The target is the bacterial 50S ribosomal protein L22: MESFAYQKYLRISSKKLVRLVSPLRGTSVEEALAAMQQLPSPHTNLVAKAIKSAYANLKVKKEEDISEKDAIIKSVIVEQSFRLKRLNPRARGRRDIIHRRFSHLKCVVTDEVSSNR

The starting design is an antibody Fv, numbered sequentially along each chain: VH: DVQLQESGPSLVKPSQTLSLTCSVTGDSISGHLWSWIRKFPGNRLEYMGFVFNEGMTYYNPSLKSRISITRDTSKNQYYLDLNSVTTEDTATYYCANGLLSYWGQGTLVTVSA VL: DIVLTQSPATLSVTPGNSVSLSCRASQSIRNYLHWYQQKSHESPRLLIKYATTLVSGIPSRFSGSGSGTDFTLSINSVETEDFGMYFCQQAYSWPATFGGGTKLEIK

Backbone model:
Amino acid sequence: MESFAYQKYLRISSKKLVRLVSPLRGTSVEEALAAMQQLPSPHTNLVAKAIKSAYANLKVKKEEDISEKDAIIKSVIVEQSFRLKRLNPRARGRRDIIHRRFSHLKCVVTDEVSSNR
Amino acid sequence: DVQLQESGPSLVKPSQTLSLTCSVTGDSISGHLWSWIRKFPGNRLEYMGFVFNEGMTYYNPSLKSRISITRDTSKNQYYLDLNSVTTEDTATYYCANGLLSYWGQGTLVTVSA
Amino acid sequence: DIVLTQSPATLSVTPGNSVSLSCRASQSIRNYLHWYQQKSHESPRLLIKYATTLVSGIPSRFSGSGSGTDFTLSINSVETEDFGMYFCQQAYSWPATFGGGTKLEIK
């Protein structure tokens, strides 16, 4: 059984978010949350929120308590959203475009452990 | 059940590199954080650093320029390299998972001339 | 780095009596504090995680309390097997740090 959470419009570039979340695939919710708590970044709170939401949704869907150590992160999918374009002041001679990047994050959790027979 | 076992030299000379191996059995090292901790004489514990998937690492700032933690998933092992050791690096070295719920038995490493 | 101060450094107790061990953090760590036991010639053993959660397989005479900066490990009716070192550890902010330990010894 699996469930997910979707966090939209995160104020972080997709490249930076991918680096932060790609190590989480295949880890337990417990271990992933521990890693996110210790890392020195405000962006880790966004990831932790997504993990907690997906885990809470899994518990609701199963209608039973499942330990965080038994819930596994099946996938973490990063999508580039949109960019906000900004112009630099004219006083510098040329118009430059500054991009603010946003991303979406989908976290999927499961109670099924892969068999390695 | 997960088991961890440290291996490496018990004696290292000053200025050399201390190299230790942690062998993990009972689970794949992929998908988990793996840590090195040391205990100095006098019962002071220091969390040295960890390695995670894709080689992501974090090191204690007190060791940042001297420490390297790596892994080899094909051997199910991870490693500690501590460069330029001094007698102050004499300690019992433990490998452990990132939650510190599974520990190796520890290996005493003495740094002396 | 977050400093954890454990007191007392040594605690002498007669088996059967109850004790409390203190751990204080230099700043709030919410509930991100763990307790370990280490007997002579053994590896540390996780007793309590997240200040209050007893680890599976640990005797129920152990309990943890506190949050923020002040934390307590309690042992109800100490048994002879409980003598050894006790360490607290914070997992709130990198680098993770340990307290200096409390030695629990027979009175």

Its heavy CDR2 lies against the target's Ser22–Thr27 loop and reaches Leu39 and Pro40. Heavy CDR1, heavy CDR3 and the light chain meet the adjoining target helix, which carries Glu30, Glu31 and Gln37. Every structure and every gain, loss or tie described here is a computed estimate rather than a measurement.

Light Tyr92Ile replaces a CDR3 residue whose backbone hydrogen-bonds to target Gln37. Predicted binding is unchanged. Isoleucine keeps the bond, so the ring seems dispensable.

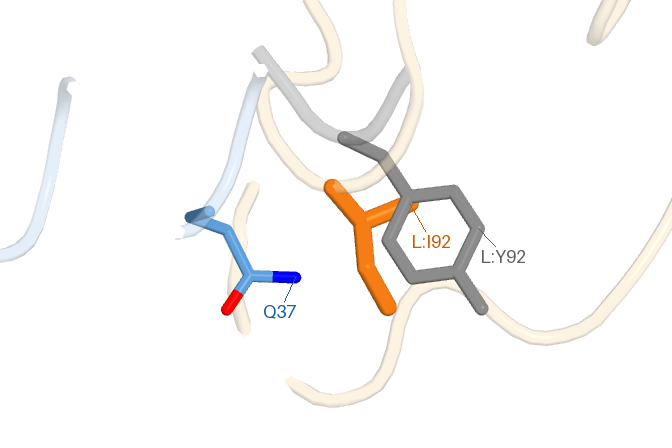
Light Tyr92Ile beside target Gln37, with the old side chain gray, the new one orange and the target blue. Only one of the repeated predictions is pictured each time, with dashes for its possible hydrogen bonds; the text goes by what most predictions agree on, which may be fewer bonds.

Heavy Asn53Ser/light Tyr32Asp alters an asparagine bonded to the backbone of target Pro23 and a tyrosine resting against target Gln37. The variant ranks far worse, with no reliable pose. Serine may be too short for the bond, but either replacement could be responsible.

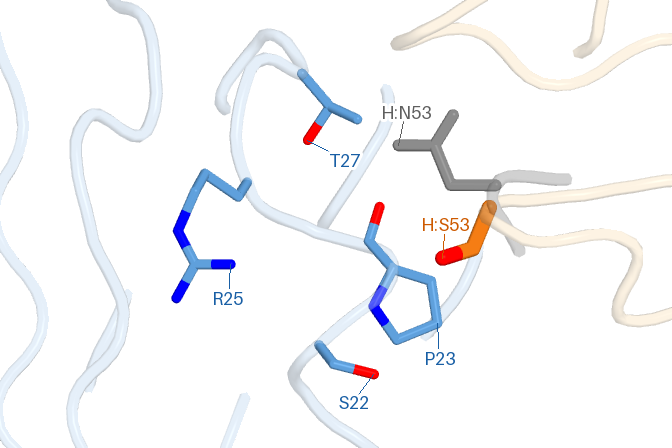
Heavy Asn53Ser, overlaid on the earlier pose, near target Ser22, Pro23, Arg25 and Thr27.

Light Tyr92Pro returns to the backbone contact with target Gln37. Predicted binding is weaker, and the pose becomes uncertain. Proline lacks an amide hydrogen and restricts the backbone, so it may disturb a loop geometry that isoleucine preserves.

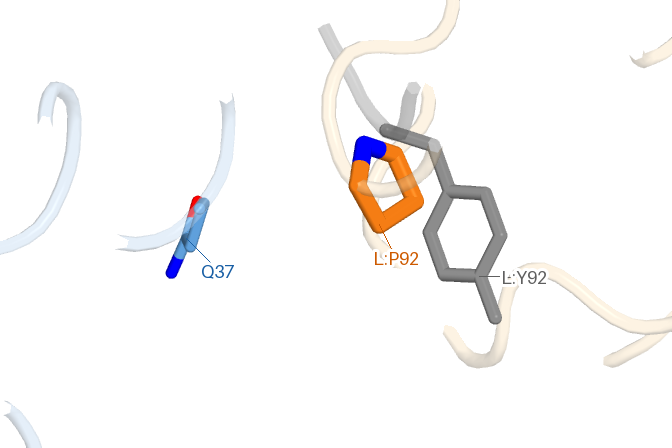
Light Tyr92Pro beside target Gln37.

In heavy Phe52Tyr/Glu54Arg, the original phenylalanine contacts target Pro23, Leu24 and Thr27, and the glutamate hydrogen-bonds to target Ser22. By the model, this variant is much less likely to bind, and it has no dependable placement. A hydroxyl in a greasy patch or a new positive charge near the target's arginines could each be costly.

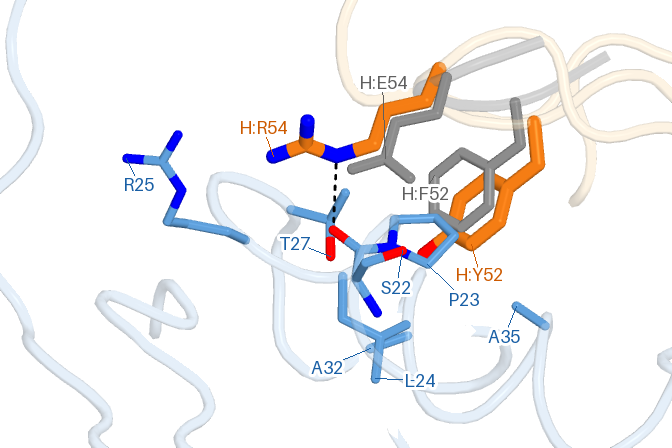
Heavy Phe52Tyr/Glu54Arg near target Ser22 to Arg25 and Thr27.

Heavy Gly31Arg adds a long side chain where CDR1 only grazes target Gly26, Thr27 and Glu31. Predicted binding is improved, and this becomes the current lead. The arginine itself makes only glancing contacts, but heavy Asn53 switches its backbone partner from target Pro23 to Arg25, and heavy Met56 reaches target Arg19. The benefit may come from this resettling of the loops.

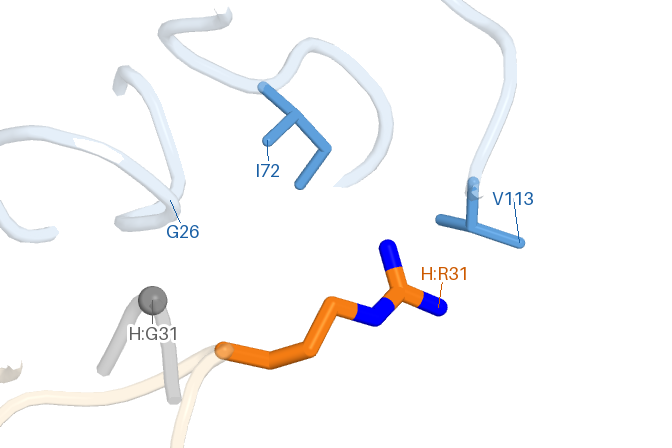
Heavy Gly31Arg, with the old binder overlaid on the new pose, near target Gly26, Ile72 and Val113.

Light Tyr50Trp/Ala91Leu enlarges two residues that skim the target helix, at Ala34 and at Gln37 and Gln38 respectively. The variant ranks level with the current lead and is set aside. Tryptophan hydrogen-bonds to target Glu30 and leucine meets Gln38, yet these added contacts bring no evident advantage.

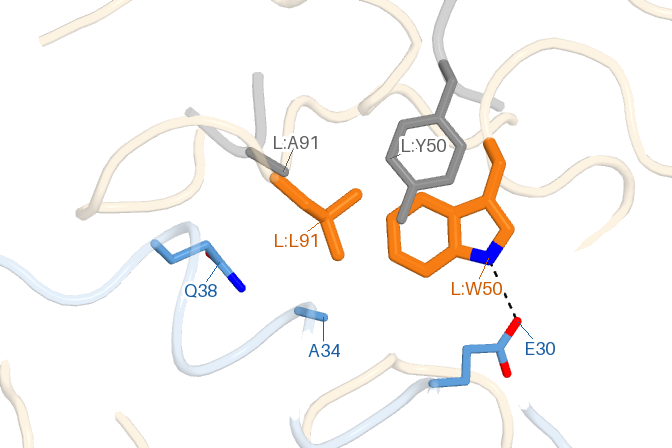
Light Tyr50Trp/Ala91Leu with target Glu30, Ala34 and Gln38.

Heavy Phe52Trp/Leu99Phe puts larger residues at two contact points. Phe52 now sits among target Pro23, Leu24, Ala35 and Met36, while Leu99 lies against target Glu30 and Glu31. Predicted binding is sharply reduced, and no trustworthy pose emerges. Crowding at either site is plausible.

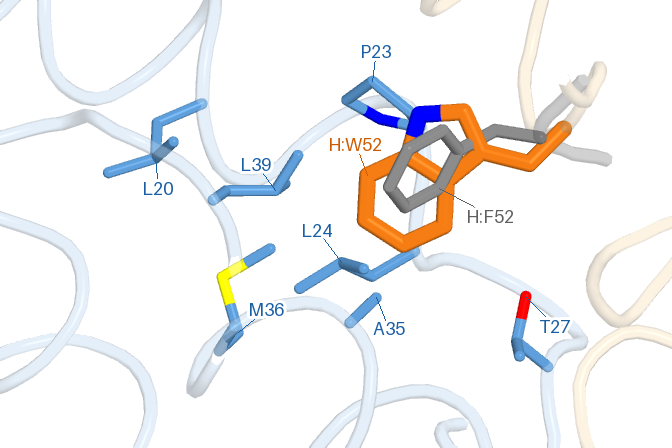
Heavy Phe52Trp, overlaid on the earlier pose, among target Leu20, Pro23, Leu24, Ala35, Met36 and Leu39.

Heavy Tyr58Arg replaces a CDR2 ring that leans on target Leu39. It ranks better and is carried forward. Arginine hydrogen-bonds to the backbone of target Gln38 and lies against Pro40. The pose shifts, giving heavy His32 a backbone-to-backbone bond with target Pro23. Carbonyls at the end of a helix often welcome a positive donor, which may explain the gain.

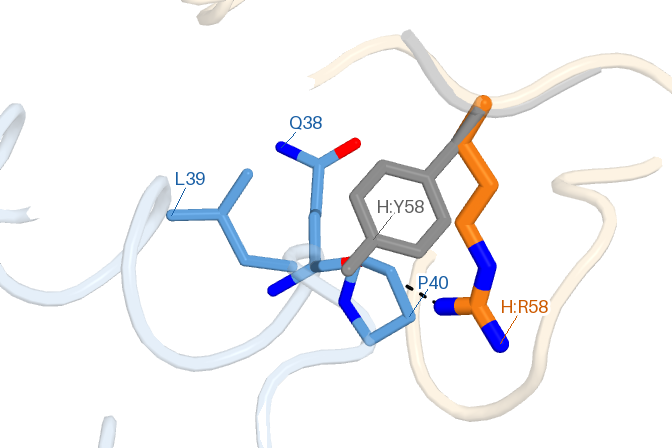
Heavy Tyr58Arg, with the old binder overlaid on the new pose, beside target Gln38, Leu39 and Pro40.

Heavy Gly98Tyr introduces a ring at a CDR3 position that just brushes target Gln38. It is predicted to weaken binding greatly, leaving the pose unresolved. There may be no room here, or the loop may need glycine's flexibility.

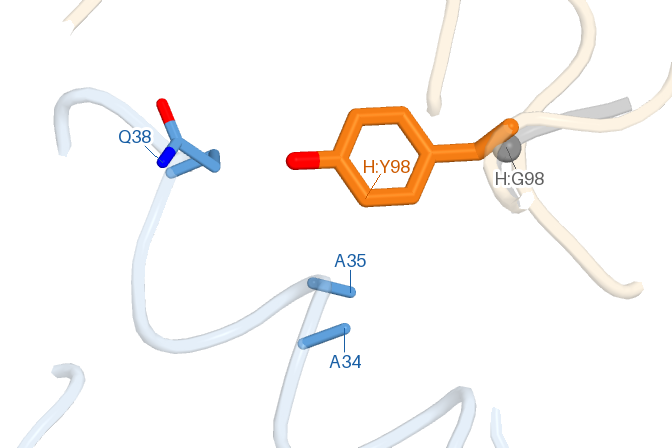
Heavy Gly98Tyr near target Ala34, Ala35 and Gln38.

Light Ile29Val shortens a CDR1 residue with no consistent target contact. Predicted binding is about the same, and the current lead stands. Valine also stays clear of the target, while the backbone bond to target Gln37 passes from light Ala91 to Tyr92.

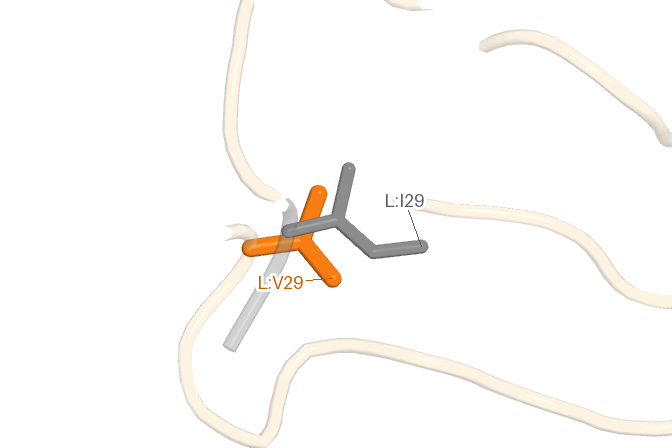
Light Ile29Val, with no target residue close enough to draw.

Light Ala91Ser adds a hydroxyl to the residue whose backbone holds target Gln37 in the current lead. The ranking hardly moves, and alanine stays. Serine keeps the bond, as expected for a main-chain contact.

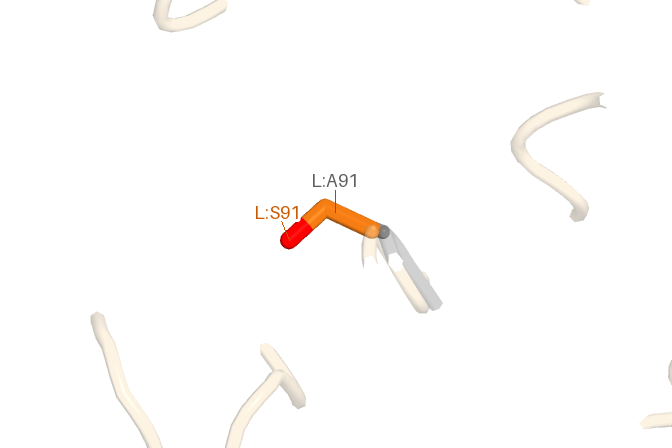
Light Ala91Ser, with no target residue near enough to appear.

Heavy Arg31Tyr/Phe50Tyr changes an arginine now bonded to the backbone of target Arg25 and a phenylalanine against target Gln38 and Leu39. The variant ranks much worse and cannot be placed with confidence. Losing the arginine or burying a hydroxyl could each account for this.

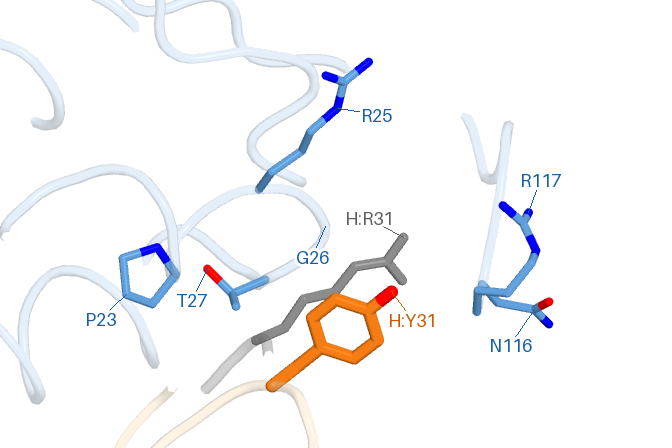
Heavy Arg31Tyr near target Pro23, Arg25, Gly26 and Thr27.

Heavy Phe52Lys replaces a ring surrounded by target Leu20, Pro23, Leu24, Ala35, Met36 and Leu39. Predicted binding is far weaker, with no settled pose. As a lone replacement, it points directly to this position: a charged, flexible chain probably cannot stand in for a ring in this hydrophobic pocket.

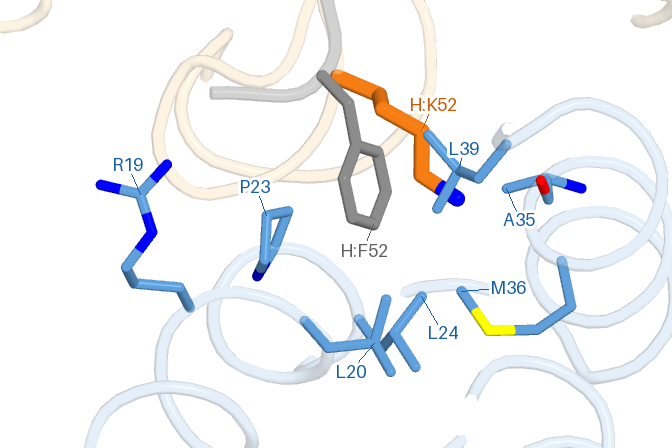
Heavy Phe52Lys, overlaid on the earlier pose, among target Leu20, Pro23, Leu24, Ala35, Met36 and Leu39.

Heavy Leu33Trp/light Trp94Phe alters a leucine touching target Ala35 and Gln38 and a tryptophan that only skirts Gln38. The model finds this variant more likely to bind, making it the current lead. Heavy Trp33 spans target Glu31, Ala34, Ala35 and Gln38, light Phe94 remains peripheral, and light Tyr50 gains a hydrogen bond to target Glu30. The small alanines plausibly leave room for a broad ring, though neither replacement is tested alone.

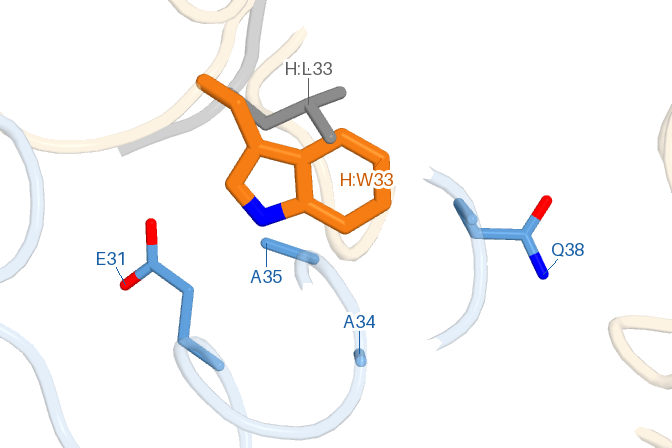
Heavy Leu33Trp against target Glu31, Ala34, Ala35 and Gln38.

Light Tyr32Asp/Ala91Ser changes two residues now in only faint contact with target Gln37. Predicted binding is essentially unchanged, so neither is kept. Aspartate makes no lasting contact, and serine remains marginal. This tolerance hints that heavy Asn53Ser drove the earlier loss involving light Tyr32Asp, although the surrounding design has since changed.

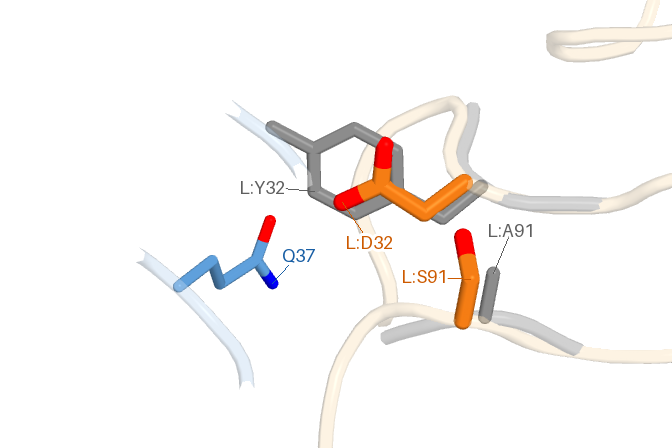
Light Tyr32Asp/Ala91Ser near target Gln37.

Heavy Arg31Gly restores the original glycine, removing a positive charge that now sits close to target Arg25. The variant ranks far worse. Heavy His32 loses its backbone bond to target Pro23, heavy Trp33 loses contact with target Glu31, and several CDR2 contacts of the starting design return. Despite the apparent repulsion, arginine seems to support the favored arrangement of its neighbors.

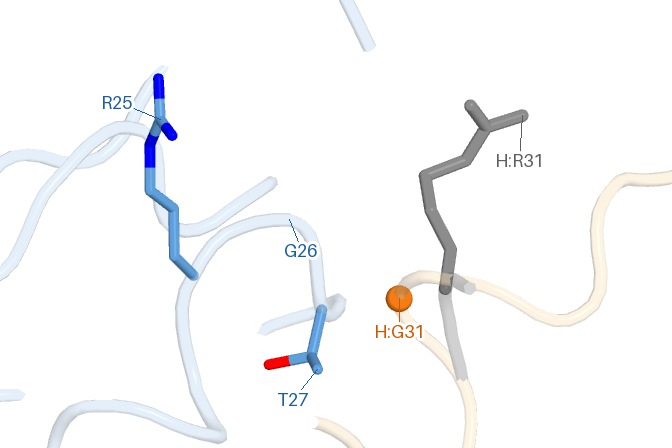
Heavy Arg31Gly, with the old binder overlaid on the new pose, near target Arg25, Gly26 and Thr27.

The best design carries heavy Gly31Arg/Leu33Trp/Tyr58Arg and light Trp94Phe. It ranks far better than the start, and its interface is modelled with confidence: VH: DVQLQESGPSLVKPSQTLSLTCSVTGDSISRHWWSWIRKFPGNRLEYMGFVFNEGMTRYNPSLKSRISITRDTSKNQYYLDLNSVTTEDTATYYCANGLLSYWGQGTLVTVSA VL: DIVLTQSPATLSVTPGNSVSLSCRASQSIRNYLHWYQQKSHESPRLLIKYATTLVSGIPSRFSGSGSGTDFTLSINSVETEDFGMYFCQQAYSFPATFGGGTKLEIK

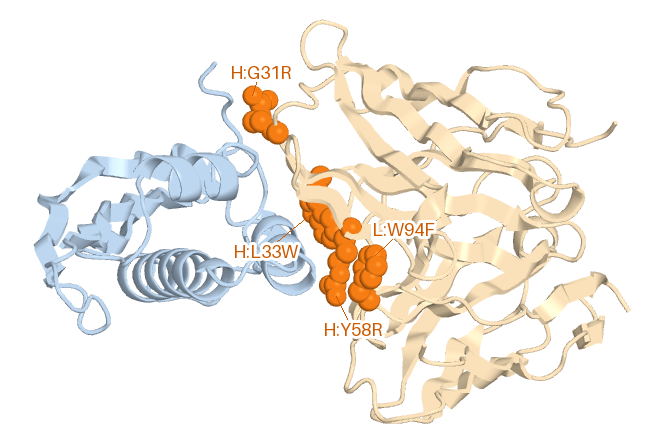
The final complex, with the target pale blue, the binder pale orange and the changed side chains as orange spheres.

Against this target, the predictions favor an interface carried mainly by the heavy chain. Phe52 fills the hydrophobic pocket between the target's loop and helices, with Phe50 nearby against target Gln38 and Leu39. A broad ring at heavy 33 appears to suit the patch around target Ala34 and Ala35. Arginine is preferred at heavy 58, where it reaches the target Gln38 backbone, and at heavy 31, where its effect seems indirect. Heavy His32 and Asn53 supply hydrogen bonds around target Pro23, while light Lys49 and Tyr50 offer a positive charge and a hydrogen bond to target Glu30.

The predictions argue against lysine at heavy 52, bulk at heavy 98, a return to glycine at heavy 31 and proline at light 92. Larger rings at heavy 50, 52 and 99, serine at heavy 53, arginine at heavy 54 and tyrosine at heavy 31 are also suspect, though each is tried only in a pair. The other replacements tried at light 29, 32, 50, 91 and 92 make little predicted difference, even when they add contacts.